Student: The target is a DUF985 domain-containing protein from Pseudonocardiaceae, and the binder is a nanobody. Both chains are numbered sequentially, not by an antibody scheme.
Target sequence: MPTPSEIIEHLGLVPLPVEGGLFTQSHRSSEASAIYYLLEPPSVSARHRLDRLEIWLFHGGSPVAMTLESPDGSISHVVLGLDVAAGQRPQVVVPAGVWQSASSLGTWSLVGTVVVPPYTDDSVEFSGS
Starting nanobody, our first template: QVQLQESGGGLVQAGGSLRLSCAASGQISSILAMGWFRQAPGKEREFVALIILDDGSTYYADSVQGRFTISRDNAETTVYLQMNSLKPEDTAVYYCAALVIIEDGGPYLYYYWGQGTQVTVSS

Predicted complex (target, then binder):
Amino acid sequence: MPTPSEIIEHLGLVPLPVEGGLFTQSHRSSEASAIYYLLEPPSVSARHRLDRLEIWLFHGGSPVAMTLESPDGSISHVVLGLDVAAGQRPQVVVPAGVWQSASSLGTWSLVGTVVVPPYTDDSVEFSGS
Amino acid sequence: QVQLQESGGGLVQAGGSLRLSCAASGQISSILAMGWFRQAPGKEREFVALIILDDGSTYYADSVQGRFTISRDNAETTVYLQMNSLKPEDTAVYYCAALVIIEDGGPYLYYYWGQGTQVTVSS
Repeated sequence: MPTPSEIIEHLGLVPLPVEGGLFTQSHRSSEASAIYYLLEPPSVSARHRLDRLEIWLFHGGSPVAMTLESPDGSISHVVLGLDVAAGQRPQVVVPAGVWQSASSLGTWSLVGTVVVPPYTDDSVEFSGS
Repeated sequence: QVQLQESGGGLVQAGGSLRLSCAASGQISSILAMGWFRQAPGKEREFVALIILDDGSTYYADSVQGRFTISRDNAETTVYLQMNSLKPEDTAVYYCAALVIIEDGGPYLYYYWGQGTQVTVSS
């Protein structure tokens, strides 16, 4: 397994403002945007929602705990990871309007996220302190 | 809020053992996981071990795998870190951490921290 430092260096990861974690954009077109996203505890993906679809794809490291709140107020907890027999899922779809927060359950987690249509600074809402 | 109290740090020779403990108090029903991070001088705080309170699943940093064991007391919200085969590189302040689901304003994940306990491994 690569180290977090190797991942950061070779993928060119930089801090993700406000949300947390380290990222780089791997794709952008009129149809979608995608990033590599590295979570290293105690850094988390801060609670936010998008006005559009986001798909999380597990790539490596420790599994990721995710907390989702649907517009109807229902709350679900999902673990993004490869141990499907334990109920983990390697892919999680977050519909538009769903509040999300995430944390790695170990040293680091590398994921991809795809946003459709492409992510813009105006597409995201963070819960304030 | 969650409060965390560590104990068990100290000075030990290389190859020795120590056991850390951490007791949680306050809004403990909101704790998803508890564990340990450490910080050596001039370095960032780094992950050591975590236990999921619901199902007992454990996760370890590669550098401690096979030497450290995290466990918990089922009757209390207390976790333990058994540290065996200690090396000088394990010297650090060890922080208890709780990964908590905060419900205020909608659910989100957040870390609470203890004050830290010093572990020093002499060569």

Tutor: Keep in mind that the structures are computed, and that every verdict on binding comes from how good the predicted interface looks, not from a measurement.

Student: The first design makes two substitutions, Y59G in CDR2 and L99V in CDR3. How does it fare?

Tutor: It is much less likely to bind, by the model, so the template stays as it is. In the template, the binder's Y59 lies against the target's P63 and L105, while the binder's L99 sits on the target's S103. Glycine has no side chain to cover P63 and L105, and valine is a shorter version of leucine, so lost contact surface is a plausible reason. The variant's own pose is too uncertain to show new contacts, and the pair can't be split into separate effects.

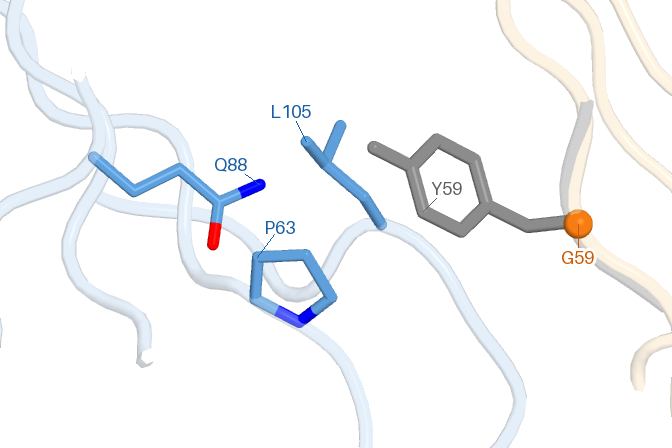
Y59G laid onto the earlier design's pose, with the old side chain in gray, the new one in orange and target residues P63, Q88 and L105 in blue. Dashes in these pictures mark polar contacts in a single prediction; the text counts only contacts that most of the models share.

Student: Next, still on the starting template, come G105S and Y108K, both in CDR3. What do they do?

Tutor: This design is predicted to bind worse, and the template is kept. Before the change, the binder's G105 makes a backbone hydrogen bond to the target's R47, and the binder's Y108 rests its ring on that same arginine. Lysine puts a positive charge near the positive R47, which probably hurts. Neither new residue is placed reliably, though, so the share belonging to G105S is unknown.

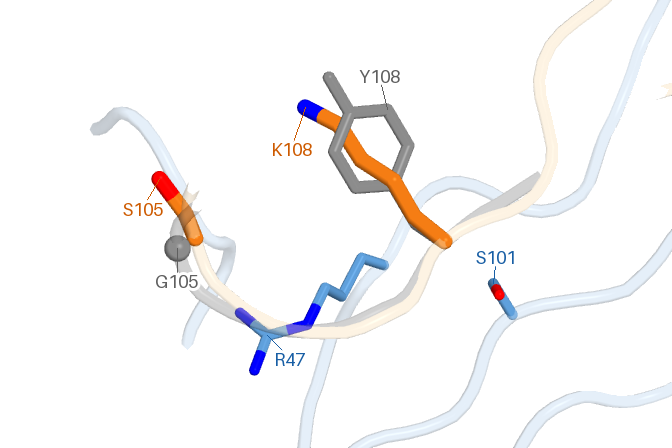
Y108K and G105S, shown with target residues R47 and S101.

Student: Now I101Y and Y111F, again both in CDR3. One adds a ring with a hydroxyl and the other removes a hydroxyl. Is that an even trade?

Tutor: No, the design underperforms badly in silico, and the template doesn't change. The binder's I101 packs against the target's H77, and the binder's Y111 covers the target's P41, P42 and V44. Tyrosine is much bulkier than isoleucine, so it may not fit beside H77. That is only a guess, because the model gives no trustworthy placement for either new side chain, and Y111F could be at fault too.

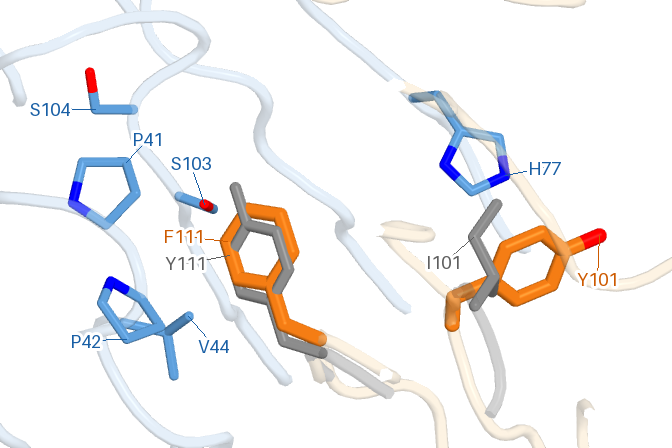
Y111F and I101Y, shown with target residues P41, P42, V44, H77, S103 and S104.

Student: The following design carries I102V and P107T. Where do those CDR3 residues sit, and what happens?

Tutor: It is predicted to bind better, so both substitutions enter the template. The binder's residue 102 has no steady contact with the target, either as isoleucine or as valine. At 107, the proline packs on the target's T67, E69 and I75 and makes a backbone hydrogen bond to R47. The threonine keeps that bond and the packing on T67 and I75, and adds hydrogen bonds to E69 from both its backbone and its side chain. The binder's G105 loses its backbone bond to R47 along the way. A small polar side chain beside the acidic E69 is a likely source of the gain, though I102V came with it.

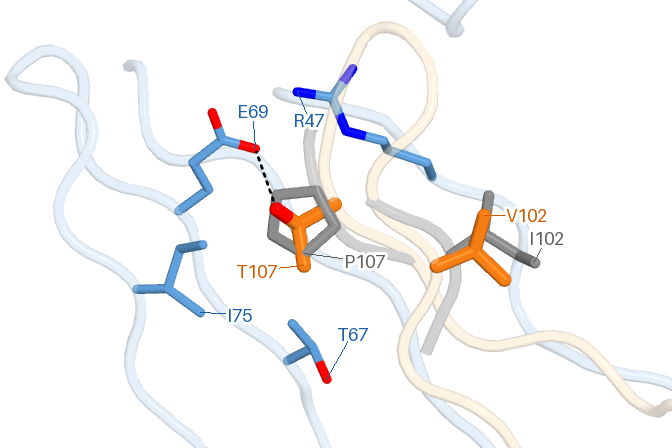
P107T and I102V, shown with target residues R47, T67, E69 and I75.

Student: With T107 in the template, what if it becomes leucine, T107L, and nothing else changes?

Tutor: That design is less likely to bind, by the model, and T107 stays. L107 keeps the backbone bonds to the target's R47 and E69 and still packs on I75, but the packing on T67 and the side-chain hydrogen bond to E69 are gone. Leucine can't form a side-chain hydrogen bond, which probably explains the drop. The binder's G105 regains its backbone bond to R47, evidently not enough to compensate.

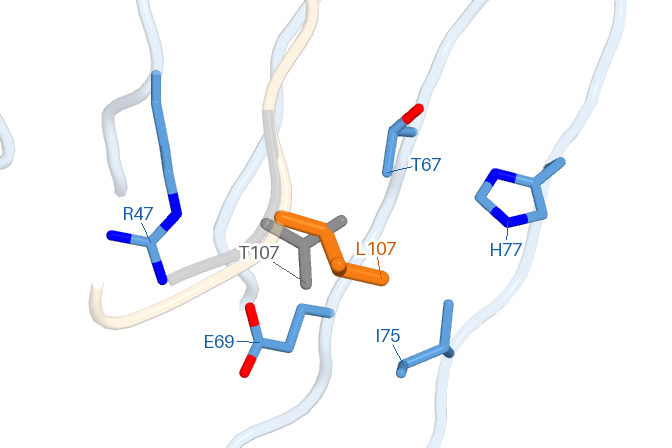
T107L, shown with target residues R47, T67, E69, I75 and H77.

Student: The next design returns to two positions we have met, with I101M and Y111A. What is the verdict?

Tutor: A large predicted loss, and the template is unchanged. The template still has the binder's I101 against the target's H77 and its Y111 over P41, P42 and V44. Alanine is far too small to cover those three residues as tyrosine does, so an exposed patch is a reasonable suspicion. The new contacts can't be read with confidence, and I101M may contribute.

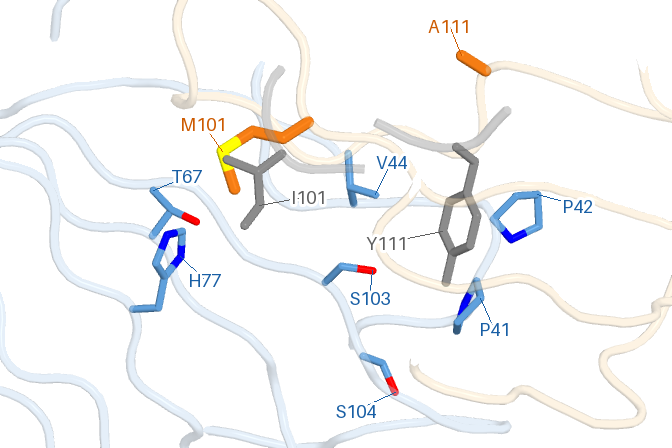
Y111A and I101M, shown with target residues P41, P42, V44, T67, H77, S103 and S104.

Student: Moving to CDR2, L50F is the only substitution. L50 touches the target's L105, so does an aromatic ring there matter?

Tutor: Hardly. The design comes out level with the template, which is therefore kept. F50 packs on the target's L105 just as L50 does, one greasy side chain standing in for another. The binder's Y111 also picks up a hydrogen bond to the target's S103, yet the prediction doesn't improve.

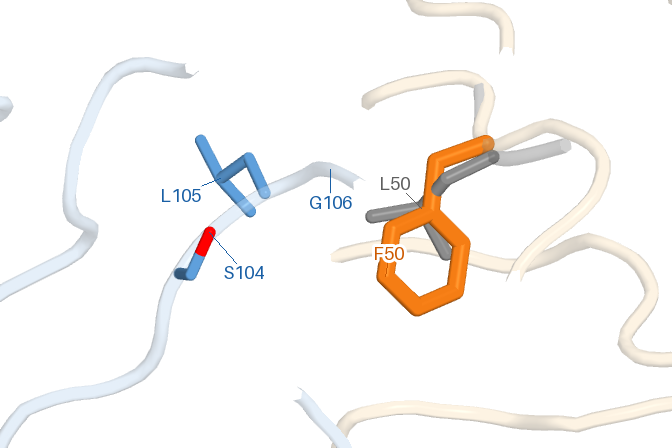
L50F, shown with target residues S104, L105 and G106.

Student: Now Y111W, alone. Is a larger ring at that CDR3 position tolerated?

Tutor: More than tolerated: it is expected to enhance affinity, and W111 joins the template. The tryptophan still packs on the target's P41 and P42, gives up V44, and gains a hydrogen bond to S103. A broad aromatic surface that also carries a polar group seems to suit a spot with prolines beside a serine. Since this substitution is made alone, the predicted gain belongs to it.

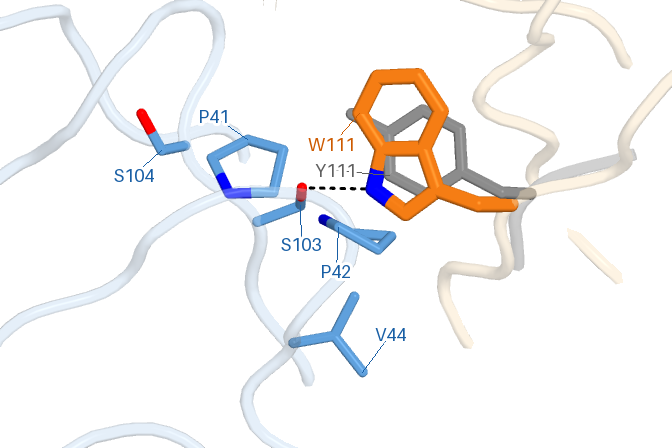
Y111W, shown with target residues P41, P42, V44, S103 and S104.

Student: Y108S is next, also by itself. The ring over the target's R47 becomes a tiny polar side chain. What follows?

Tutor: The design underperforms the template in silico, so Y108 remains. S108 has only slight contact with the target's R47 and S101. Nearby, the binder's T107 loses its backbone bonds to R47 and E69 and its packing on I75, while the binder's L109 gains contact with S103. Serine is probably too small to cover R47 as the tyrosine ring does.

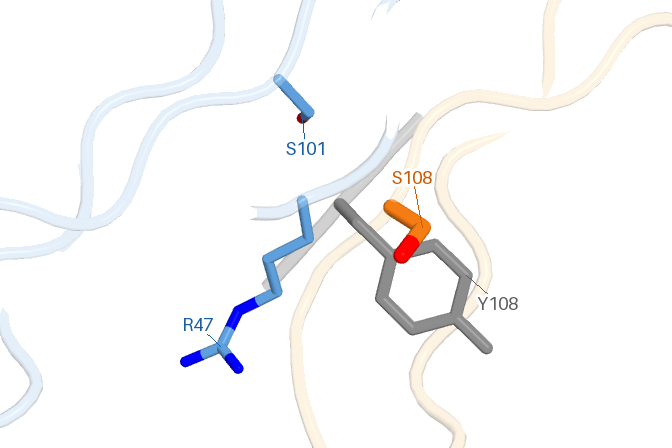
Y108S, shown with target residues R47 and S101.

Student: Then a pair from two loops, L32H in CDR1 and L109K in CDR3. How does that look?

Tutor: Much worse, by the model, and neither is carried forward. The binder's L32 only grazes the target's A65. Its L109 does more, packing on A65 and A102 and making a backbone hydrogen bond to S101. Putting lysine's charge against those alanines is the likelier problem, but the variant has no dependable pose, and L32H can't be cleared.

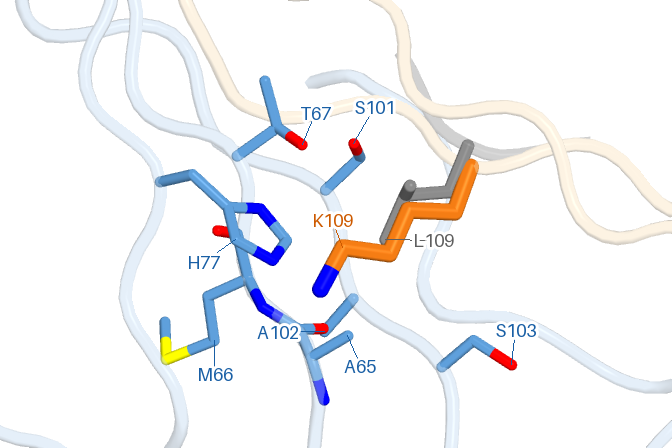
L109K laid onto the earlier design's pose, shown with target residues A65, M66, T67, H77, S101, A102 and S103.

Student: L109 changes again in the following design, as L109N, together with W111H. Does a neutral polar residue do any better there?

Tutor: The pair is again far less likely to bind, by the model, and the template holds. It replaces the leucine on the target's A65 and A102 and the tryptophan on P41 and P42, which also bonds to S103. Both new side chains are smaller and more polar, a poor match for largely nonpolar surroundings. The new contacts are unresolved, so the blame can't be divided.

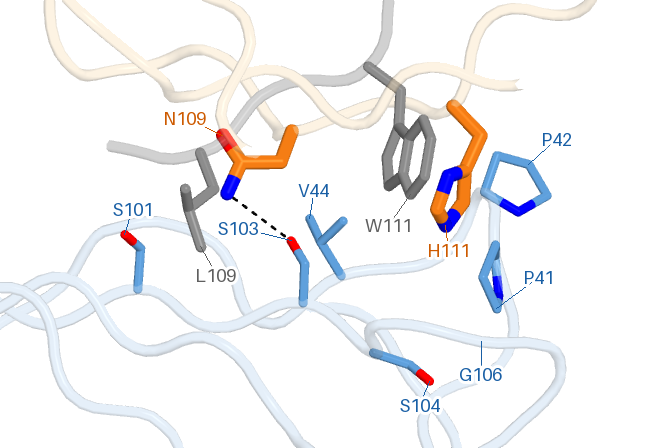
L109N and W111H, shown with target residues P41, P42, V44, S101, S103, S104 and G106.

Student: D104E and Y110D come next, both in CDR3, and neither original residue has a steady contact with the target. Can they matter?

Tutor: They seem to: the design outperforms the template in silico, and both substitutions are kept. E104 and D110 don't touch the target steadily either. The one recorded difference is that the binder's L109 now also packs on the target's M66. The contacts don't really explain the gain, and nothing shows which substitution brings it.

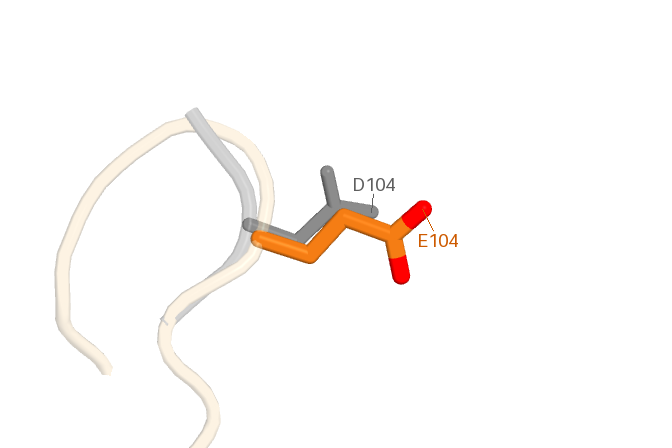
D104E, with no target residue close enough to be drawn.

Student: Now L99I with I101L, two swaps among similar greasy residues. Are they interchangeable here?

Tutor: Apparently not, since the design is predicted to bind far worse and the template stays put. The binder's L99 packs on the target's S103, whereas I99 makes only faint contact with S104 and L105. L101 keeps H77 and even adds T67, and the binder's G105 gains a backbone bond to R47. The weakened contact at 99 is the visible loss, perhaps because isoleucine's branched shape fills the space differently, but the two changes came together.

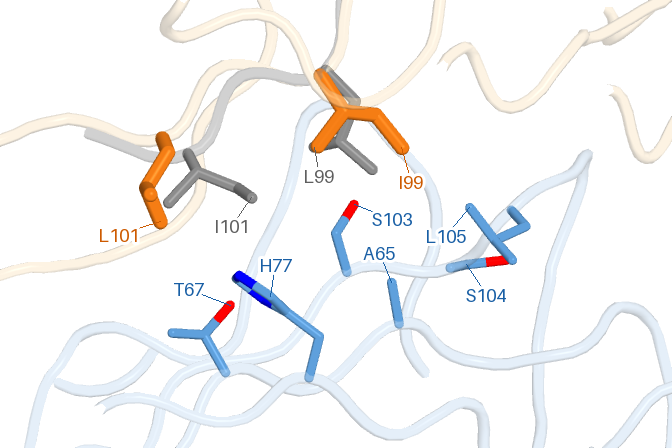
L99I and I101L, shown with target residues A65, T67, H77, S103, S104 and L105.

Student: What about Y59N in CDR2 with L109P in CDR3?

Tutor: Another large predicted drop, so the template is retained. In it, Y59 packs on the target's P63, and L109 packs on A65, M66, T67 and A102 with a backbone bond to S101. N59 swaps its contact for a side-chain hydrogen bond to the backbone of L105 and some packing on the target's G106. P109 packs on S101, A102 and S103 but loses the backbone bond. Proline's ring restricts its own backbone, which may be part of the trouble. The binder's backbone bond to R47 also passes from T107 to G105.

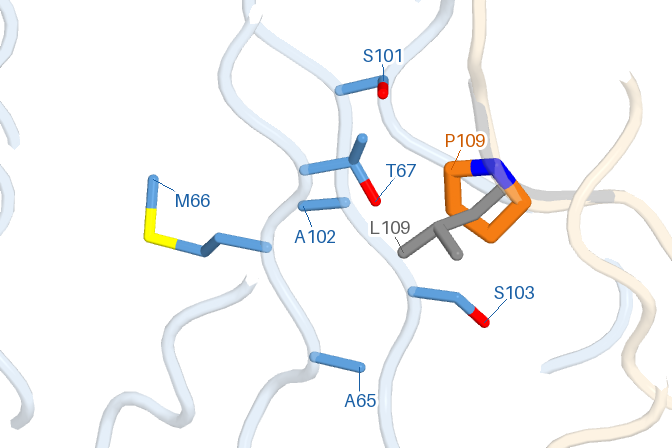
L109P, shown with target residues A65, M66, T67, S101, A102 and S103.

Student: The next one combines G106Q and W111V, both in CDR3. The binder's G106 only skims the target's R47 and E69. And the outcome?

Tutor: Strongly reduced affinity is expected, and the template is unchanged. Valine has neither the aromatic surface that W111 lays on the target's P41 and P42 nor any group to hydrogen-bond with S103, so W111V is a natural suspect. Glutamine at 106 adds bulk where there was none, and with no settled pose its part stays open.

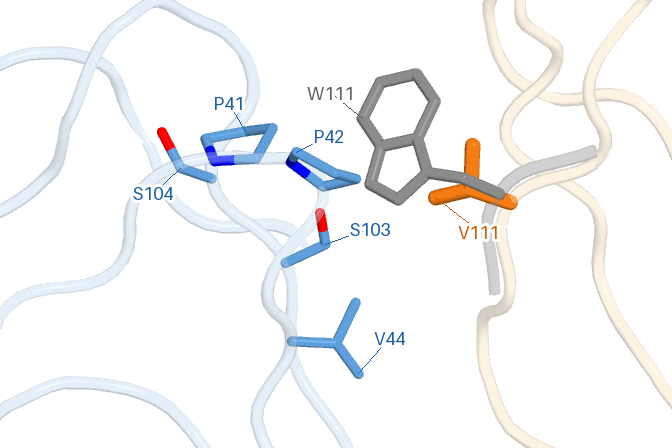
W111V laid onto the earlier design's pose, shown with target residues P41, P42, V44, S103 and S104.

Student: Two larger side chains now, L50W in CDR2 and G106M in CDR3. Do they find more to hold?

Tutor: They do find contacts, yet the design is much less likely to bind, by the model, and is not adopted. W50 trades packing on the target's L105 for a side-chain hydrogen bond to that residue's backbone. M106 packs on the target's R47 and S127. Meanwhile the framework residue F47 of the binder loses its contact with the target's G106. The added bulk may disturb the fit, but which substitution does so is unclear.

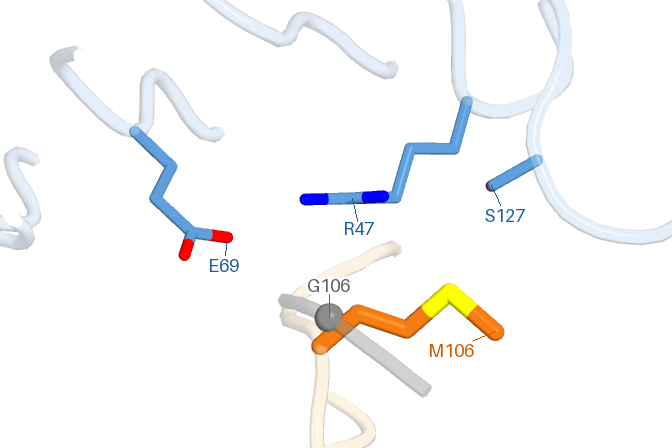
G106M, shown with target residues R47, E69 and S127.

Student: L99I returns, this time with T107D. What does an acid do at 107?

Tutor: The pair is predicted to bind far worse, and T107 and L99 both stay. T107 makes backbone bonds to the target's R47 and E69 and packs on T67 and I75. Aspartate would bring a negative charge close to the negative E69, so repulsion is a fair inference. L99I may add to the damage, and the pose is too unsure to say more.

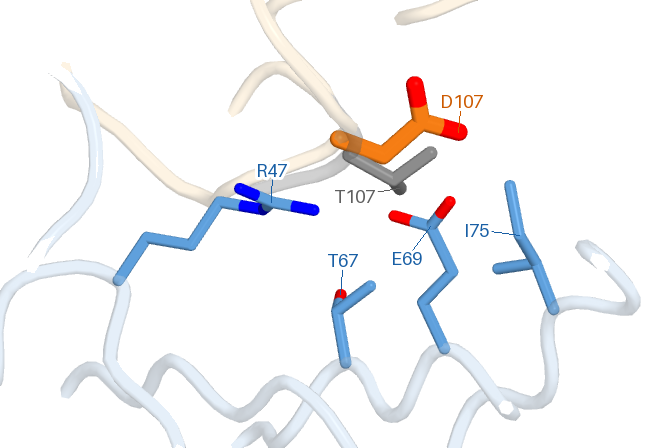
T107D, shown with target residues R47, T67, E69 and I75.

Student: And I52V with D55N, both in CDR2?

Tutor: This design is more likely to bind, by the model, and both substitutions enter the template. V52 packs on the target's L105 as I52 did, and residue 55 has no steady contact before or after. The binder's G105 gains a backbone bond to the target's R47 while T107 keeps its own. That is the only visible improvement, and it doesn't show which substitution helps.

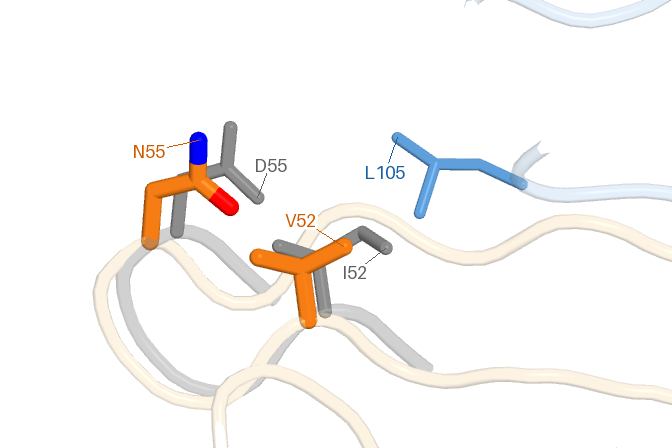
I52V and D55N, shown with target residue L105.

Student: So which design is the best overall?

Tutor: This last one, predicted to bind far better than the starting nanobody. It carries I52V, D55N, I102V, D104E, P107T, Y110D and Y111W.
Final nanobody: QVQLQESGGGLVQAGGSLRLSCAASGQISSILAMGWFRQAPGKEREFVALIVLDNGSTYYADSVQGRFTISRDNAETTVYLQMNSLKPEDTAVYYCAALVIVEEGGTYLDWYWGQGTQVTVSS

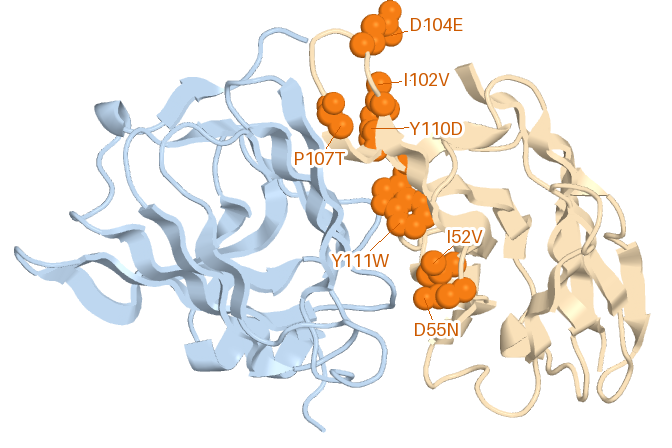
The whole final complex, with the target in pale blue, the binder in pale orange and the side chains that differ from the start as orange spheres.

Student: What, then, does this target want from a binder?

Tutor: The predictions favor a mostly greasy and aromatic surface with a few well-placed polar contacts, and CDR3 carries most of it. Position 111 wants a broad aromatic: tryptophan over the target's P41 and P42, bonded to S103, beats tyrosine in a clean comparison. Phenylalanine, alanine, histidine and valine all appear in losing designs, though always with a partner substitution.

At 107, a small polar threonine suits the stretch around the target's T67, E69 and I75. Leucine alone is predicted to be worse, and aspartate sits in a losing pair. Position 108 wants tyrosine over R47; serine alone loses, and lysine falls in a losing pair.

Leucine at 109, against the target's A65, M66, T67 and A102, looks worth keeping, as do leucine at 99 by S103 and isoleucine at 101 by H77. Every replacement tried at these three fails, but always in pairs, so their individual weight is uncertain.

In CDR2, the target's L105 accepts some variety: leucine or phenylalanine at 50, and valine or isoleucine at 52. Y59, which also covers P63, is best left alone on present evidence, and so are the binder's glycines at 105 and 106, with the same doubt about pairs.

Avoid charge or small polar groups where the binder meets greasy surface, a positive charge near R47, and a negative one near E69. Don't count contacts as proof, either: some losing designs gain them, and D104E with Y110D improves the prediction without touching the target.